# Nanobody variants against holo-[acyl-carrier-protein] synthase

The target, holo-[acyl-carrier-protein] synthase from Actinomycetes: MDGRVGIDLVPFGRVRQLTAGGDGAALRRMLSEAEIALCRPESGWDIAGVAGRLAAKEAVFKTLRVPGQVLPWLGIEILKDGGGWPVVRLTGRAAQLARDAGIEQVDVSITHDEPFAVAVAFGVGTPVRHAARPPRA

The starting nanobody, numbered sequentially: QVQLQESGGGLVQAGGSLRLSCAASGYLSNLIMMAWYRQAPGKEREFVAAIDTSGNPGYADSVKGRFTISRDNAKNTVYLQMNSLKPEDTAVYYCAALLRKGYTGEYYWGQGTQVTVSS

This is the structural model for those sequences.
Amino acid sequence: MDGRVGIDLVPFGRVRQLTAGGDGAALRRMLSEAEIALCRPESGWDIAGVAGRLAAKEAVFKTLRVPGQVLPWLGIEILKDGGGWPVVRLTGRAAQLARDAGIEQVDVSITHDEPFAVAVAFGVGTPVRHAARPPRA
Amino acid sequence: QVQLQESGGGLVQAGGSLRLSCAASGYLSNLIMMAWYRQAPGKEREFVAAIDTSGNPGYADSVKGRFTISRDNAKNTVYLQMNSLKPEDTAVYYCAALLRKGYTGEYYWGQGTQVTVSS
Repeated sequence: MDGRVGIDLVPFGRVRQLTAGGDGAALRRMLSEAEIALCRPESGWDIAGVAGRLAAKEAVFKTLRVPGQVLPWLGIEILKDGGGWPVVRLTGRAAQLARDAGIEQVDVSITHDEPFAVAVAFGVGTPVRHAARPPRA
Repeated sequence: QVQLQESGGGLVQAGGSLRLSCAASGYLSNLIMMAWYRQAPGKEREFVAAIDTSGNPGYADSVKGRFTISRDNAKNTVYLQMNSLKPEDTAVYYCAALLRKGYTGEYYWGQGTQVTVSS
């Protein structure tokens, strides 16, 4: 299986709207508690951090190529290492969809600048015995 | 190939304190962060606190200001200092280690330690 790419863009304005409705109830359906802790080291919301994670989840989901399926927001966690690099963790239905799509590893890169964040995801399958399989181009 | 050994759980009265420890051993070169989760009877496991390899902590809203996560790099040990404990904090507390497996992260879990807060 070849690699697959997904890309998505999330405007900061959309995130500000999601944070305005109560204590971020809409965001808690889209971000795990661990992700929220990374976006709220103090009070308030890191708008760019949230936008980047939402874009990354969308980008990851696009690599699965499952039209008509609902994005499993909480099953696609965007965490970080000590250097700040994003780490994707797939669980539950998201992990099952990735397995069915032949995707074993997913990496992401995130950038943001007013007024939006952009994320690119790259999904790859297991290295196979026939690594010499020709590329499509 | 990672082992997590929790300790420090027990029975404490409301308002009291406990300190949980989690010693990590085995192959830790790909460690991203250590975390504490908890699970009360009849509820789903929930996030409590995490600390990355640079020492940056994060907390669930329900424990901010009462719990402090810290780490001792020399001992590969993470601590959870729990102050001002409430009956609602009663749960099995699990240590978790997030390791990078290729590009993606994967949690490894300890066995859990019981914390009981009496009123």

All structures and binding effects here, however plausible, were computed rather than measured.

## Glycine 58 to aspartate, tyrosine 107 to threonine

The binder's Gly58, in CDR2, grazed target Ala37, while Tyr107, in CDR3, rested against target Arg89. The variant's predicted affinity decreased sharply. It had no reliable modelled placement, and either mutation could have been responsible.

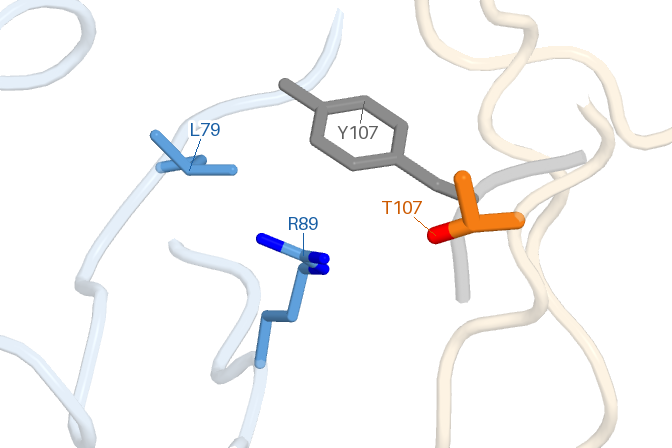
Tyrosine 107 to threonine, overlaid on the parent's pose, with the old side chain gray, the new one orange and target Leu79 and Arg89 blue. Dashes in these pictures mark polar contacts in a single prediction; the text counts only contacts that most of the models share.

## Lysine 101 to arginine, tyrosine 103 to arginine

In CDR3, Lys101 brushed target Gln105, and Tyr103 lay against target Gln105, Asp107 and Val124. Predicted binding was impaired. Arg103 kept a backbone hydrogen bond to Gln105 but packed only against Asp107, and binder Thr104 lost a hydrogen bond to Gln105. That thinner contact may explain the decline.

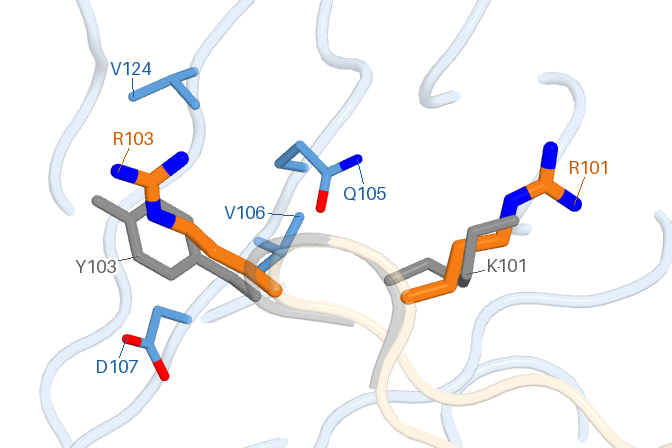
Lysine 101 and tyrosine 103 to arginine, with target Gln105, Asp107 and Val124.

## Tyrosine 107 to asparagine

This mutation replaced only the ring against target Arg89. The computed affinity trailed far behind that of the parent sequence. No convincing complex emerged, perhaps because a short amide cannot cover arginine's flat face as a ring can.

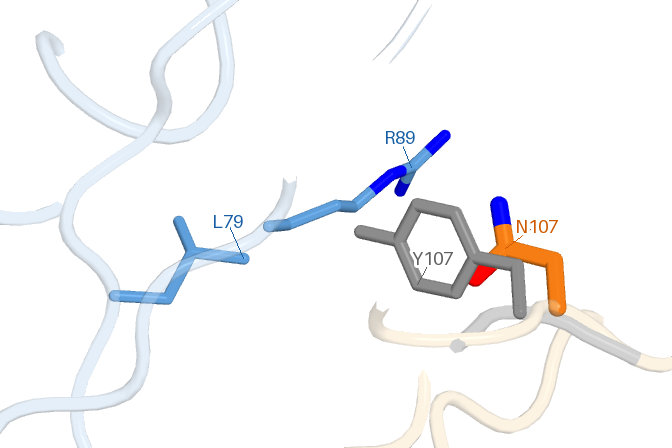
Tyrosine 107 to asparagine, beside target Leu79 and Arg89.

## Aspartate 52 to tyrosine, threonine 104 to tryptophan

Asp52, in CDR2, formed a salt bridge with target Lys80, and Thr104, in CDR3, hydrogen-bonded to target Gln105. After these mutations, the binder was predicted to hold on far more loosely than the parent sequence. Its position was uncertain, and lost polar contacts or added bulk at either site could be to blame.

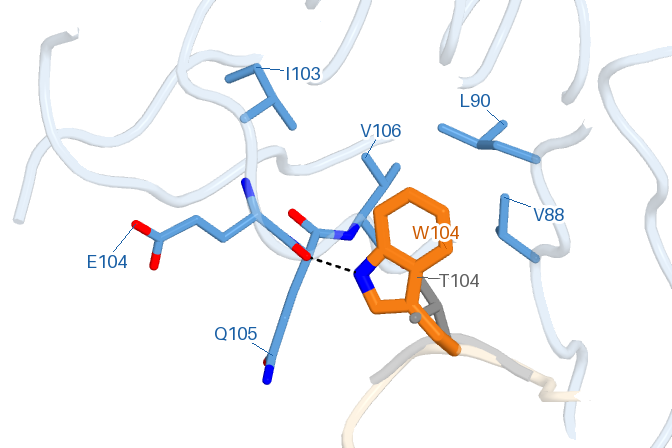
Threonine 104 to tryptophan, near target Val88, Gln105 and Val106.

## Lysine 101 to glutamine, glycine 105 to valine

Lys101 only skimmed target Gln105, whereas the binder's Gly105, also in CDR3, shared a backbone-to-backbone hydrogen bond with target Val88. The variant was predicted to bind much less strongly than the parent sequence. It could not be placed reliably, possibly because valine crowded that backbone pairing.

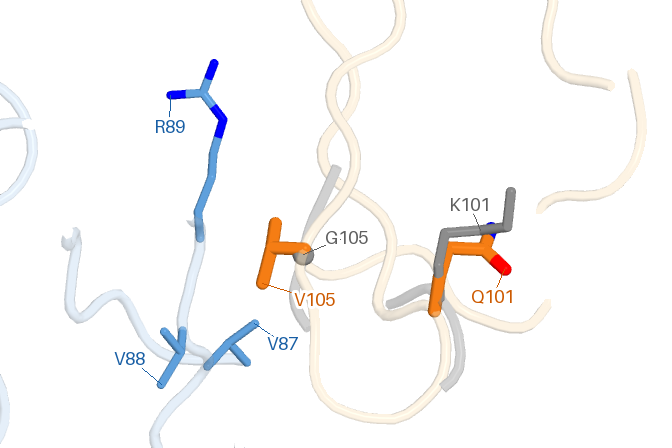
Glycine 105 to valine and lysine 101 to glutamine, overlaid on the parent's pose, with target Val87, Val88 and Arg89.

## Glycine 105 to lysine

Here the glycine paired with target Val88 changed alone. Predicted affinity fell steeply, again without a dependable pose. Together with the valine variant, this suggested that the position needs glycine's small size or backbone flexibility.

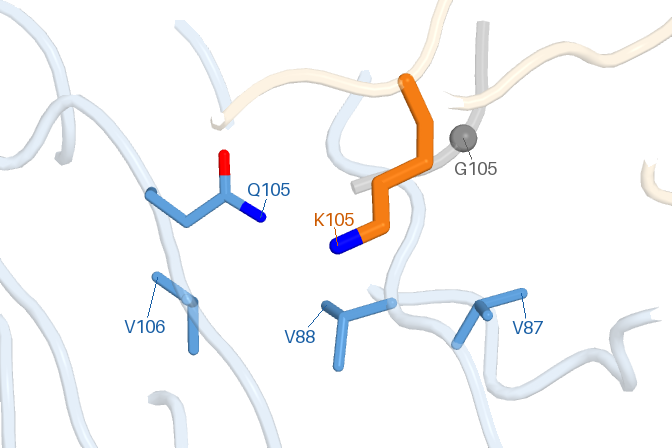
Glycine 105 to lysine, near target Val87, Val88 and Gln105.

## Tyrosine 107 to phenylalanine

This mutation removed just the hydroxyl from the ring beside target Arg89. Modelled binding was severely impaired, and no trustworthy complex formed. The hydroxyl seemed to matter, although the parent's contacts did not show why.

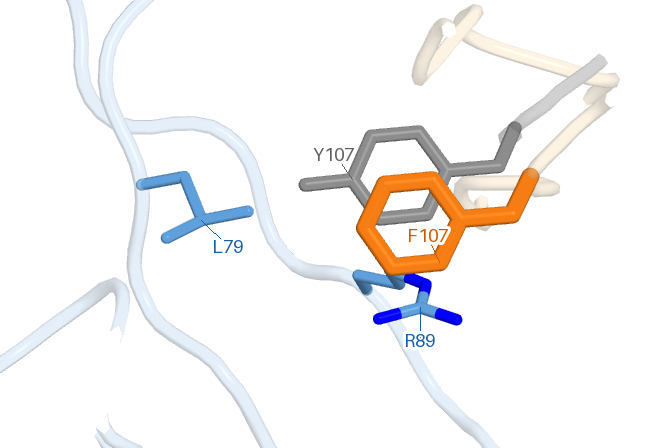
Tyrosine 107 to phenylalanine, beside target Leu79 and Arg89.

## Arginine 100 to glycine, threonine 104 to asparagine

Arg100, in CDR3, made a salt bridge with target Asp81, while Thr104 bonded to target Gln105. The expected affinity fell far short of the parent sequence's. The pose was unresolved; losing the charge pair, loosening the loop or disturbing threonine's bonds could each have contributed.

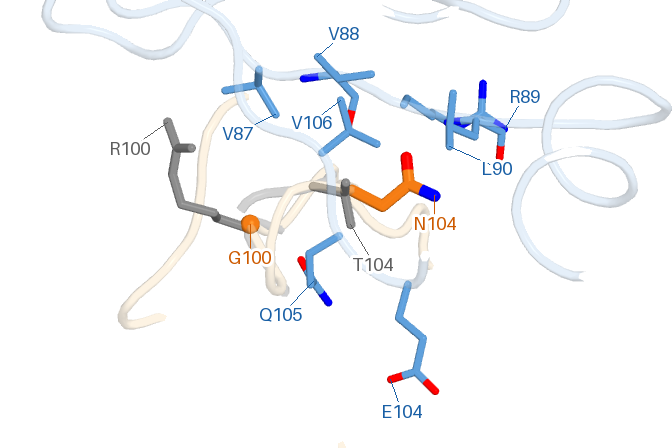
Arginine 100 to glycine and threonine 104 to asparagine, overlaid on the parent's pose, with target Val87, Val88 and Gln105.

## Isoleucine 32 to valine

Ile32, in CDR1, sat against target Asp81 and Val87. With valine, the binder was predicted to hold on far more tightly, and this variant became the parent sequence. Val32 kept both contacts, and binder Arg100 gained a hydrogen bond to the backbone of target Pro86. Trimming one carbon may have let CDR3 settle closer.

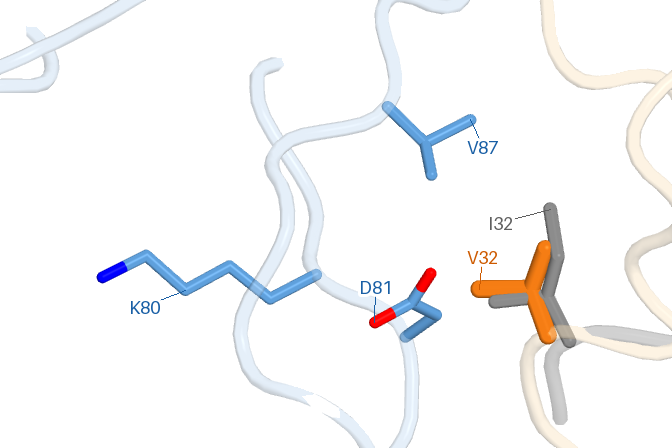
Isoleucine 32 to valine, with target Lys80, Asp81 and Val87.

## Tyrosine 103 to leucine

Tyr103 covered target Gln105, Asp107 and Val124. The variant was predicted to bind about as strongly as the parent sequence, which was retained. Leu103 lost Val124 but kept the other contacts, including the backbone hydrogen bond, suggesting the ring was dispensable.

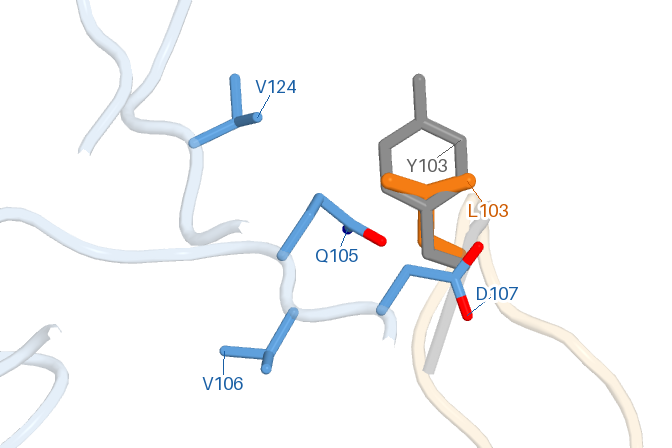
Tyrosine 103 to leucine, with target Gln105, Asp107 and Val124.

## Tyrosine 103 to isoleucine

The same tyrosine, lying over target Gln105 and Asp107, became leucine's isomer. Predicted affinity decreased. Ile103 made leucine's contacts and also touched target Val106, so contacts alone did not explain the loss. Branching next to the backbone may suit this loop poorly.

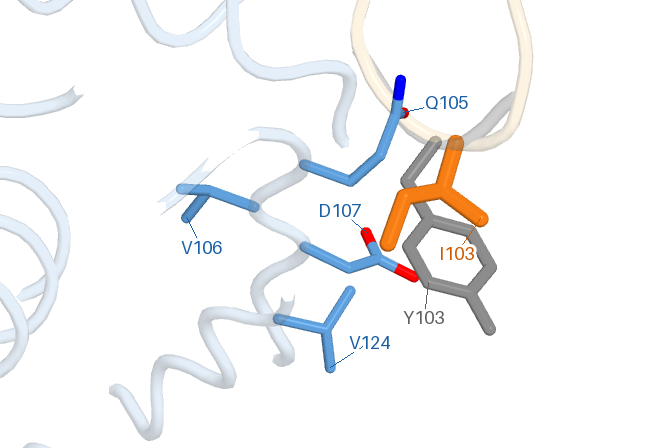
Tyrosine 103 to isoleucine, with target Gln105, Val106 and Asp107.

## Glycine 58 to isoleucine, lysine 101 to asparagine

Gly58 scarcely reached target Ala37, and Lys101 now made a backbone hydrogen bond to target Gln105. Predicted binding improved, and both mutations entered the parent sequence.

Ile58 nestled against Ala37 and Leu38 on a target helix, while Asn101 preserved the backbone bond. The binder's framework Phe47 lost contact with Ala37 but gained a backbone hydrogen bond to target Glu33. Added hydrophobic contact was a plausible cause, though neither mutation was tested alone.

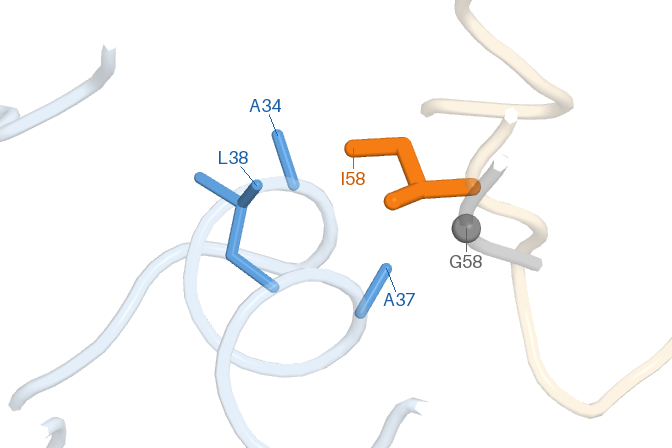
Glycine 58 to isoleucine, with target Ala34, Ala37 and Leu38.

## Threonine 104 to serine

Thr104 now hydrogen-bonded to target Gln105 and the backbone of Val106. The computed affinity with serine roughly equalled that of the parent sequence, so threonine stayed. Ser104 lost the side-chain bond to Gln105 but kept the others, suggesting that a small hydroxyl-bearing residue sufficed.

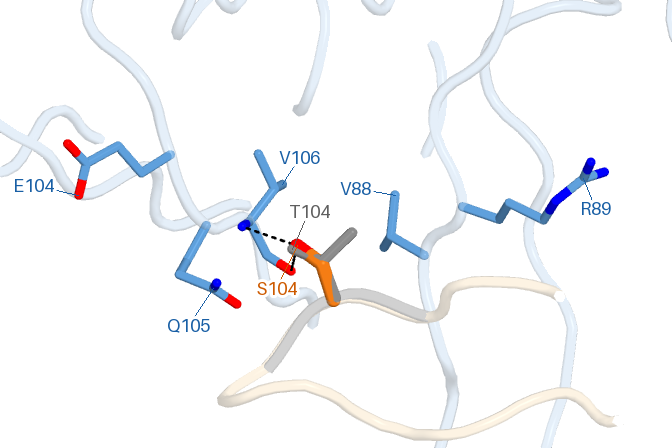
Threonine 104 to serine, near target Val88, Gln105 and Val106.

## Isoleucine 58 to leucine, glycine 102 to phenylalanine

Ile58 contacted target Ala37 and Leu38, and Gly102, in CDR3, grazed target Gln105. After both mutations, the binder's predicted grip was looser than the parent sequence's.

Leu58 kept the helix contacts, but Phe102 found no lasting partner. Binder Arg100 gained a salt bridge to target Asp107, while binder Asp61 lost one to target Arg40. The binder's Phe47 also lost its hydrogen bond, and its Leu98 left target Leu79. Either mutation may have shifted the binder's seating.

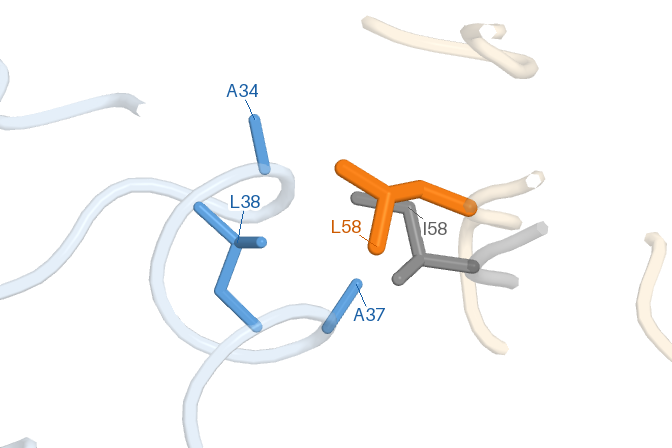
Isoleucine 58 to leucine, with target Ala34, Ala37 and Leu38.

## Tyrosine 103 to aspartate

Tyr103 still rested on target Gln105 and Asp107. The variant was predicted to bind far less strongly than the parent sequence. No reliable pose emerged, plausibly because aspartate gave up packing surface and brought a negative charge near Asp107.

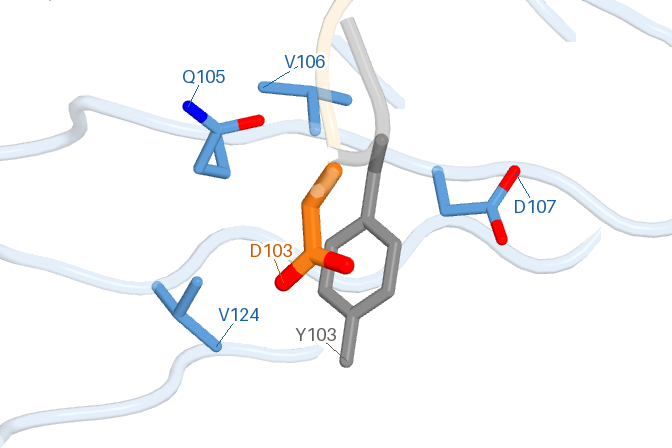
Tyrosine 103 to aspartate, overlaid on the parent's pose, with target Gln105, Asp107 and Val124.

## What this target wants from a binder

The best design combined isoleucine 32 to valine, glycine 58 to isoleucine and lysine 101 to asparagine. Its interface was confidently modelled, and its predicted binding far surpassed the starting nanobody's.

Its sequence: QVQLQESGGGLVQAGGSLRLSCAASGYLSNLVMMAWYRQAPGKEREFVAAIDTSGNPIYADSVKGRFTISRDNAKNTVYLQMNSLKPEDTAVYYCAALLRNGYTGEYYWGQGTQVTVSS

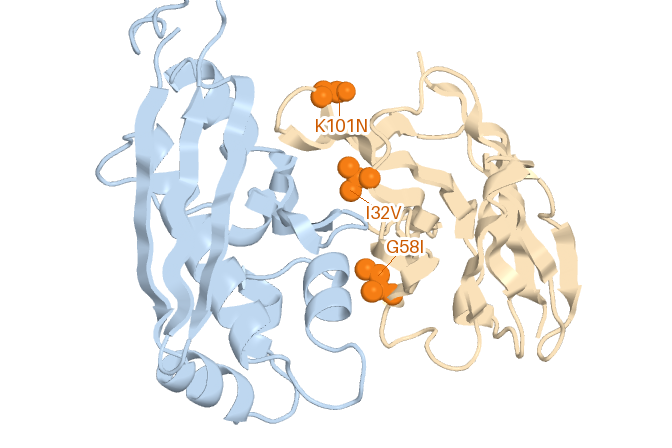
The final complex, with the target pale blue, the binder pale orange and the side chains that differ from the start as orange spheres.

The predictions favored a CDR3 hydrogen-bonded to the target's strands, with glycine at binder position 105, threonine or serine at 104, tyrosine or leucine at 103, and tyrosine at 107 against target Arg89. Elsewhere they favored valine at 32 and, less certainly, isoleucine at 58 against the helix. The best design also kept salt bridges from binder Arg100 to target Asp81 and from binder Asp61 to target Arg28 and Arg40, though no variant isolated their value.

The predictions argued against replacing the binder's Gly105 or Tyr107, even with phenylalanine for the latter, and against aspartate or isoleucine at 103. Arginine at 103, bulky rings at 52, 102 or 104, and removal of Arg100 also looked unfavorable, but only on the evidence of paired mutations.